# Side-chain replacements in a minibinder for a DUF2199 protein

Our target is a DUF2199 domain-containing protein from Bacillales, and the sequence we use may be just one domain of it.

Target sequence: MNFCNNCGSPVDTGWFDNSSIKQAPLILNDEVVLAHYKVPSNYCGQLVYFSQYAFPISEGGDMFYTPNYEWSIRLDGSPLAPYTSLDHIVNPWGIHGFPINIRLNGDNKIQLVVRCIKEKGNLSRVGGRLMGRYWYNGI

The site is built mostly from strands, with loops alongside, and it offers both exposed backbone and hydrophobic side chains. Facing it is a minibinder of 71 residues.

Starting binder sequence: HHHDDDIDAFKALNYDLEIDHKPDATIIYVLAPKGYDDDDLSDKQRKALRLIADFLRRDTGQQNVRVRFKN

Modelled complex:
């Protein structure tokens, strides 16, 4: 075989691109999973990009402020790169995407999760996207 | 002024959305009760979906964004 099975070349490479926009959690410690992917058995994967979206509601204060929420990326249920108190100072036309490089193994589950961390949430909608690639981990 | 109208639209949209990023289109799936379709959306809900579609066009560069219902 004249190509790298584990390097993520175009041969045997696929892409995943999962996203949603959901009602924001409004109660302390409620969570919403916004995007997810499970790497197939016998494959390798790589998370290369994620986005977070926030759509505010005004409830007597700053309407585009996101200190009430904690975004996290979870690998097999454990947080990897929590982005806490990342204020969303741009309404739905803002871009909150980040290039990233997280290597994934077969059967790994990756999730983008948002959790309300105050007594009352202050967003109407939340969204997120996970994008990456996977390739066969064989000889 | 535009933020107030936009916020009202987002408050009125009470359905979750799933986004399907196809090579030649982005599909916004509205997760609505069985039997609901485009005719059941209020004007504010339609506005919210337009704003989300505009956001997705800007964010992804895909200009072909379509709304469909999924029950």
């Amino acid at each position: 075989m004249n190509f790298c099975n584990n390097c993520g070349s175009p041969v045997d490479t696929g892409w995943f691109d999962n996203s949603s926009i959901k009602q924001a959690p409004l109660i302390l410690n409620d969570e919403v999973v916004l995007a997810h992917y499970k790497v197939p058995s016998n494959y390798c994967g790589q998370l290369v990009y994620f986005s977070q979206y926030a759509f505010p509601i005004s409830e007597g204060g700053d309407m585009f402020y996101t200190p009430n929420y904690e975004w996290s990326i979870r690998l097999d249920g454990s947080p990897l790169a929590p982005y806490t108190s990342l204020d969303h100072i741009v309404n739905p036309w803002g871009i909150h995407g980040f290039p990233i490089n997280i290597r994934l193994n077969g059967d790994n589950k990756i999730q983008l999760v948002v959790r309300c961390i105050k007594e009352k949430g202050n967003l109407s909608r939340v969204g997120g996207r996970l994008m990456g690639r996977y390739w066969y981990n064989g000889i | 002024h535009h933020h107030d109208d936009d916020i009202d639209a987002f408050k009125a949209l009470n359905y979750d959305l799933e986004i399907d990023h196809k090579p030649d289109a982005t599909i916004i799936y509205v997760l609505a009760p069985k039997g609901y379709d485009d005719d059941d959306l209020s004007d504010k809900q339609r506005k919210a979906l337009r704003l989300i579609a505009d956001f997705l066009r800007r964010d992804t560069g895909q200009q072909n964004v379509r709304v469909r219902f999924k029950n």

Every structure and every change in binding we discuss is computed, with nothing measured in the lab.

Let's get our bearings. The binder's first strand pairs with a target strand, L17 with target I21 and I19 with target S19, while binder H21 rests against target D17 and R129. The preceding binder loop, positions 13 to 16, meets target K22, Q23 and R125. Two binder helices reach the surface around target Y53 and F55. Both chains have an F55, so I always say which I mean.

## Trial 1: N14A

We begin in the binder loop with N14A, and computed binding goes up. The asparagine only grazes target Q23 and R125, whereas the alanine's backbone makes a hydrogen bond to Q23. A smaller side chain may let the loop settle where its main chain can reach that partner. We keep A14.

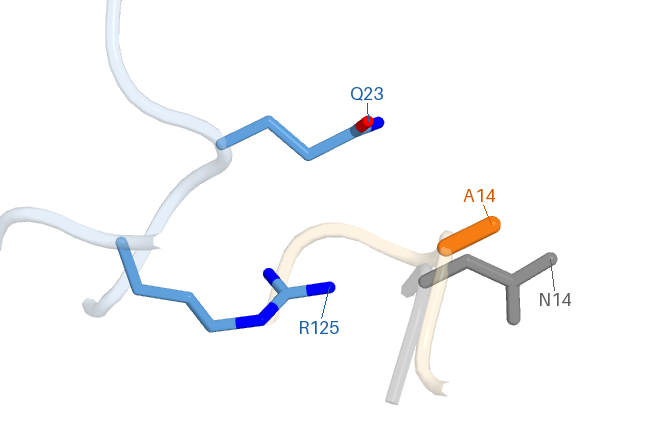
Binder N14A beside target Q23 and R125, with the old side chain in gray, the new one in orange and target residues in blue. Dashes in these pictures mark polar contacts in a single prediction; the discussion ignores those that don't recur across predictions.

## Trial 2: L13F

Next door, L13F is strongly disfavored by the calculation. Leucine lies against target R125 and hydrogen-bonds to it through the backbone. With phenylalanine, the binder cannot be placed reliably, so we have no new contacts to read. Perhaps the rigid ring fits poorly along the arginine. Leucine stays.

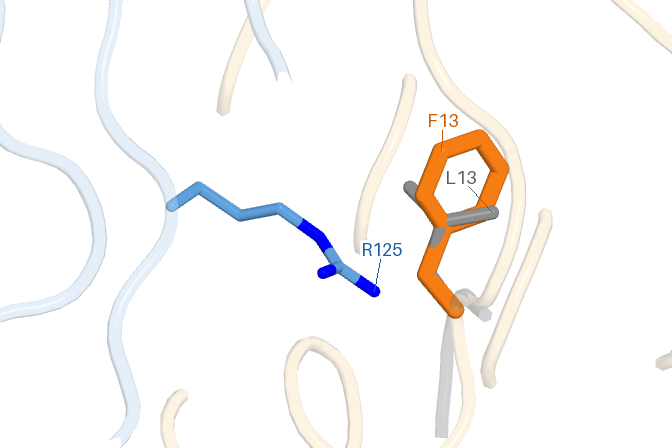
Binder L13F with target R125.

## Trial 3: D16L

With D16L, at the end of the loop, computed binding goes down sharply. Aspartate sits against target K22 and hydrogen-bonds to the backbone of Q23. The variant has no dependable modelled position, but leucine can neither make that bond nor complement the lysine's charge, which plausibly explains the drop. We retain D16.

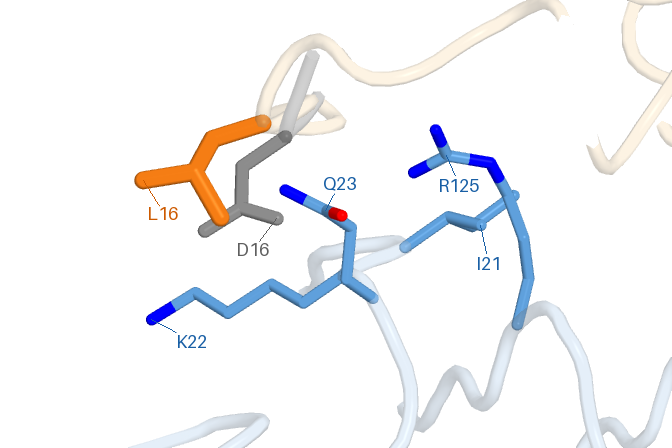
Binder D16L, overlaid on the earlier pose, with target I21, K22, Q23 and R125.

## Trial 4: H21N

On the binder's first strand, the calculation disfavors H21N. Histidine rests on target D17 and R129 and hydrogen-bonds to S19. Asparagine bonds to both D17 and S19 and still leans on D17, but loses R129. Elsewhere, binder L56 gains contact with target Y53. Those gains apparently cannot make up for a ring that spans both charged residues, so H21 remains.

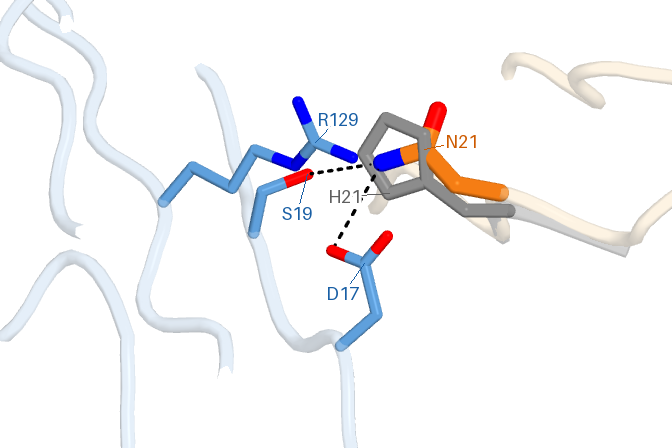
Binder H21N among target D17, S19 and R129.

## Trial 5: D16Y

Back in the loop, D16Y is heavily disfavored by the calculation. Where aspartate engages target K22 and the Q23 backbone, tyrosine leaves us without a trustworthy arrangement. Its hydroxyl can form hydrogen bonds, but it sits at the far end of a bulky, neutral ring, probably a poor substitute for a short acid. We set it aside.

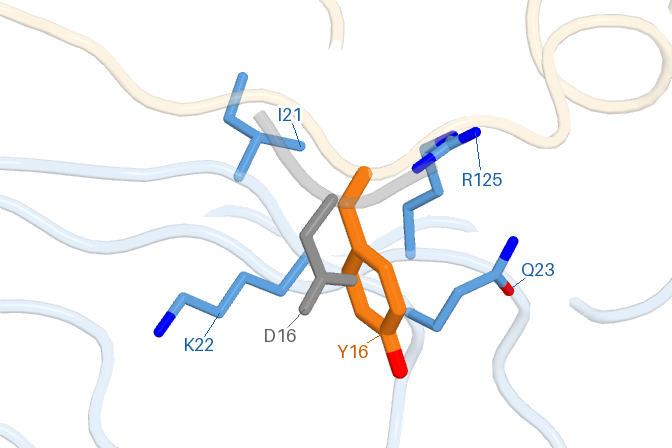
Binder D16Y near target I21, K22, Q23 and R125.

## Trial 6: F10L

In the first helix we try F10L, and the calculation favors it. Both side chains lie against target F55, so the contacts alone do not explain the gain. Leucine may simply fit the space more comfortably; an aromatic partner on the target does not always call for a ring in return. L10 joins A14 in the best design so far.

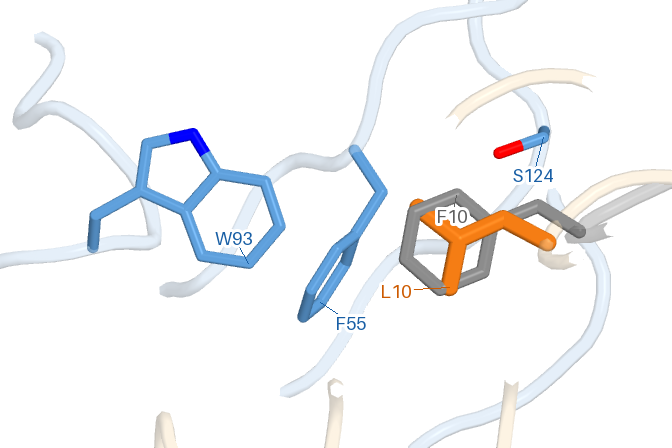
Binder F10L with target F55, W93 and S124.

## Trial 7: L17P

The strand replacement L17P sends computed binding far down. Leucine meets target I21 through both its side chain and a backbone hydrogen bond, while the proline variant yields no reliable complex. Proline lacks an amide hydrogen and restricts the backbone, so it probably disrupts strand pairing. We keep L17.

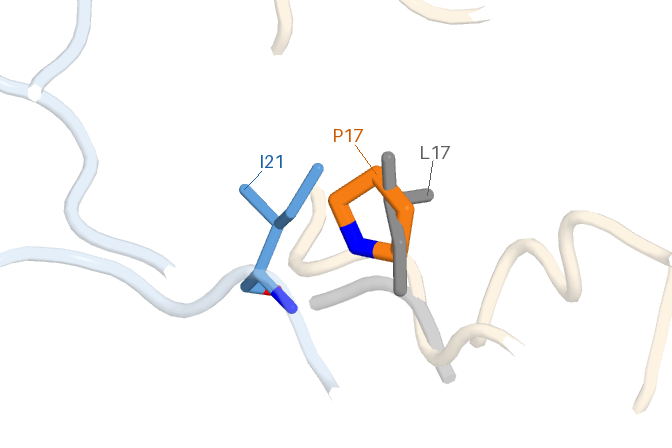
Binder L17P opposite target I21.

## Trial 8: D4H, K11L, Y15V and L17V

Now D4H, K11L, Y15V and L17V arrive together, and computed binding goes down steeply. Beforehand, binder D4 sits near the like charge of target E59, and binder K11 touches target I57 and bonds to its backbone. Binder Y15 and L17 make backbone hydrogen bonds to target R125 and I21, respectively.

Afterward, the binder's placement is uncertain. Any relief of charge repulsion seems outweighed, but we cannot assign the loss to one replacement. None is carried forward.

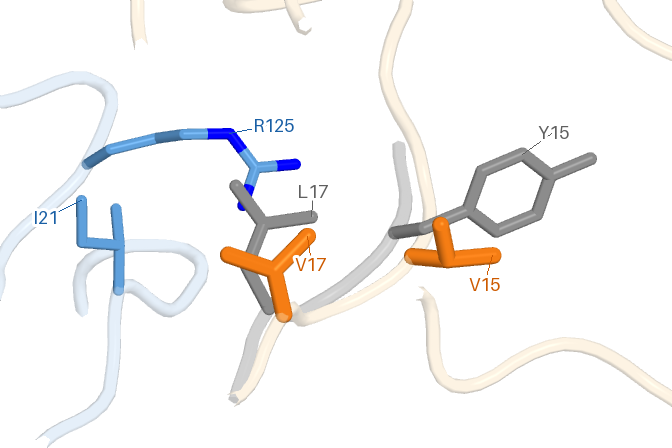
Binder L17V and Y15V with target I21 and R125.

## Trial 9: Y15F

Taken alone, Y15F leaves computed binding about level. Either residue bonds to target R125 through its backbone, which suggests the tyrosine hydroxyl is dispensable. Binder I19 loses its backbone hydrogen bond to target S19, with no evident net cost. The best design so far keeps Y15.

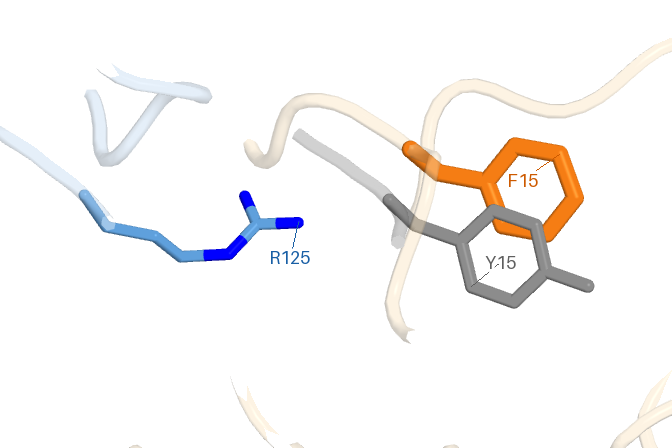
Binder Y15F beside target R125.

## Trial 10: I7D, Y15F, T26I and D39S

The combination of I7D, Y15F, T26I and D39S is favored by the calculation. In the first helix, I7 lies against target S58 and E59, whereas D7 just brushes target P56. Binder F15 preserves the backbone bond to target R125, and positions 26 and 39 have no lasting target contact before or after. Binder I19 and H21 each lose a hydrogen bond to target S19.

These contacts do not explain the improvement. Y15F alone makes little difference, and the others are not tested separately, so the credit belongs to the set. We carry all four forward.

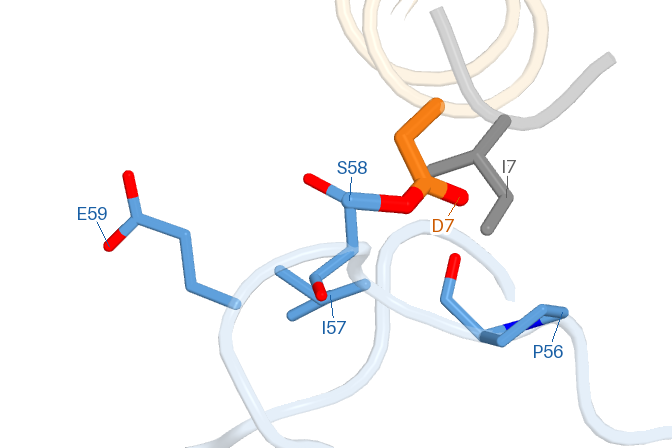
Binder I7D near target P56, I57, S58 and E59.

## Trial 11: H21Q

When we make H21Q, computed binding goes down by a large margin. Histidine at this stage rests on target D17 and R129. Glutamine stays against R129 and adds hydrogen bonds to it and to target S19, but gives up D17. Notice that asparagine and glutamine each keep only one of histidine's two charged neighbors. I infer that touching both matters more than extra hydrogen bonds. Histidine stays.

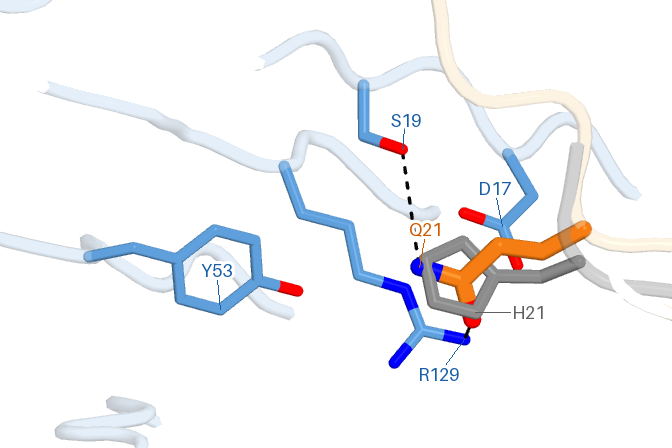
Binder H21Q among target D17, S19, Y53 and R129.

## Trial 12: L17R

The calculation strongly disfavors L17R. Leucine's pairing with target I21 gives way to a complex too uncertain to interpret. Unlike proline, arginine retains the backbone amide hydrogen, but it brings a long, charged side chain to a hydrophobic neighbor. This position likely needs both a strand-compatible backbone and a nonpolar side chain, and we stay with leucine.

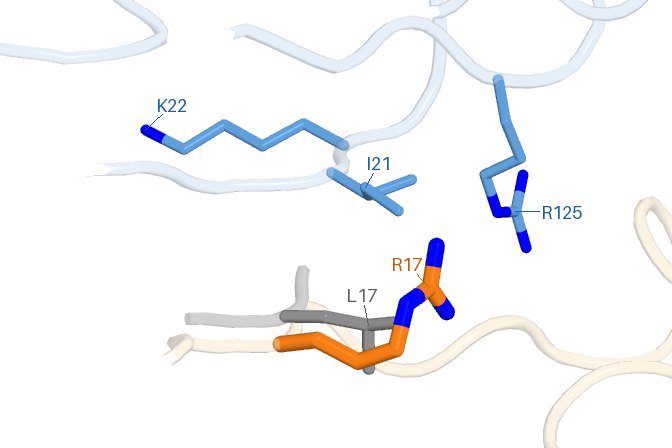
Binder L17R with target I21, K22 and R125.

## Trial 13: D16G

With D16G, computed binding goes a long way down. Aspartate's contacts with target K22 and Q23 have no clear counterpart, because the variant finds no convincing position. Glycine has no side chain, so excess bulk cannot explain all three replacements here. Their shared problem is more likely the loss of the short carboxylate. D16 is retained.

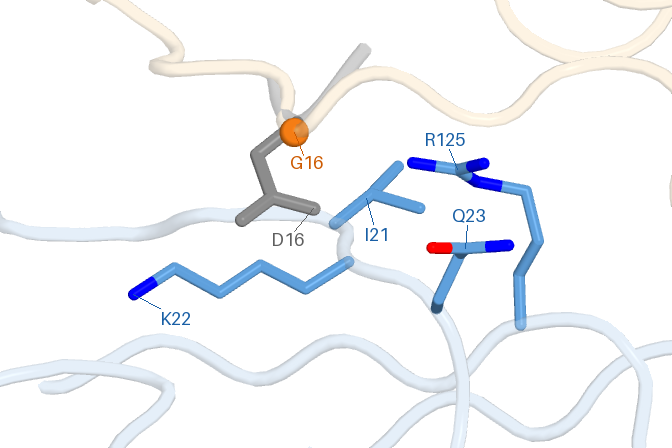
Binder D16G near target I21, K22, Q23 and R125.

## Trial 14: L13W, F55W, L56W and D59V

Together, binder L13W, F55W, L56W and D59V are strongly disfavored by the calculation. Before the change, L13 engages target R125. In the second helix, binder F55 lies against target Y53 and F55, binder L56 skims target I21, and binder D59 hydrogen-bonds to target H96.

No credible bound arrangement emerges afterward. Three tryptophans may crowd the interface, and valine cannot supply aspartate's hydrogen bond, but we cannot separate these effects. We drop the set.

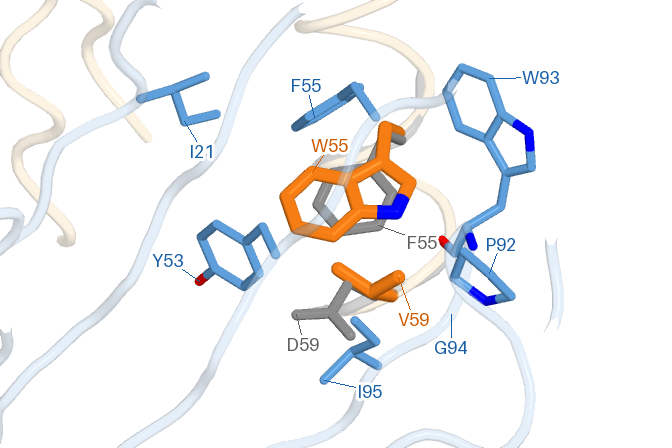
Binder F55W and D59V, overlaid on the earlier pose, with target residues including Y53, F55, W93 and I95.

## Trial 15: L13Q

In the loop, L13Q brings computed binding down. Leucine's contacts with target R125 disappear, and glutamine makes only a glancing contact with target Q23. The effect spreads: binder A14 and F15 lose their backbone bonds to target Q23 and R125. Binder I52 trades target I21 for R125, and binder D59 picks up target I95.

Taken with L13F, this suggests that leucine's particular nonpolar shape helps seat the whole loop. We keep it.

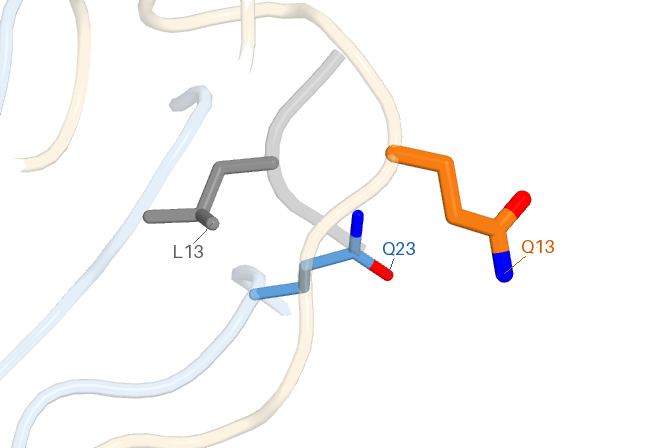
Binder L13Q beside target Q23, with the old binder overlaid on the new pose.

## Trial 16: F55Y

In the binder's second helix, F55Y is disfavored by the calculation. Tyrosine keeps phenylalanine's contacts with target Y53 and F55 and adds target I57, so the contacts offer no clear explanation. One possibility is the cost of partly burying a hydroxyl without a partner. The binder keeps F55.

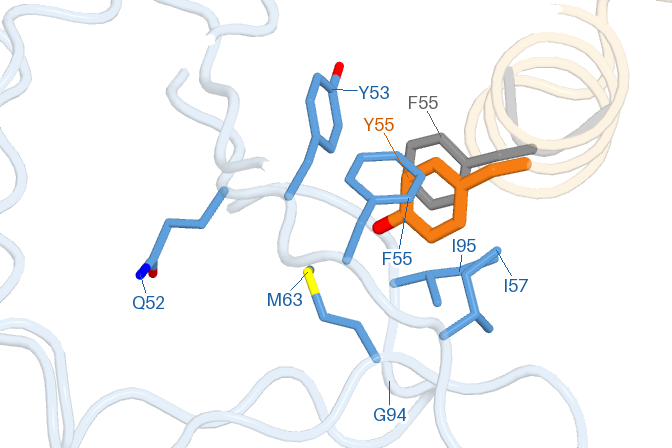
Binder F55Y with target residues including Y53, F55 and I57.

## The resulting design

The overall best design comes from trial 10 and carries I7D, F10L, N14A, Y15F, T26I and D39S. Its computed binding is far above that of the start, and its interface is predicted with confidence.

Final binder sequence: HHHDDDDDALKALAFDLEIDHKPDAIIIYVLAPKGYDDSDLSDKQRKALRLIADFLRRDTGQQNVRVRFKN

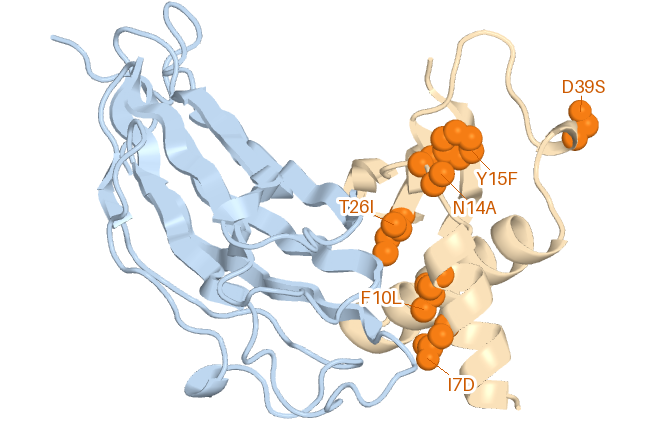
The whole final complex, with the target in pale blue, the binder in pale orange and side chains that differ from the start as orange spheres.

## What this target wants from a binder

First, the predictions favor a binder strand that pairs with target S19 and I21, as I19 and L17 both do in the final model. Leucine suits position 17, where proline and arginine fare badly. At binder position 21, histidine spanning target D17 and R129 is preferred to either amide side chain, despite their extra hydrogen bonds.

Second, they favor a loop that presents its backbone to target Q23 and R125. That means leucine at 13 over phenylalanine or glutamine, a small alanine at 14, and either phenylalanine or tyrosine at 15. Position 16 calls for aspartate beside target K22; leucine, tyrosine and glycine all sharply lower computed binding.

Finally, they favor hydrophobic cover around target Y53 and F55, supplied by binder L10, I52 and F55, with binder D59 bonding to target H96, though I52 and D59 are never tested alone. Leucine is preferred to phenylalanine at 10, and phenylalanine to tyrosine at 55. On this surface, the predictions point toward nonpolar side chains that fit and away from added bulk.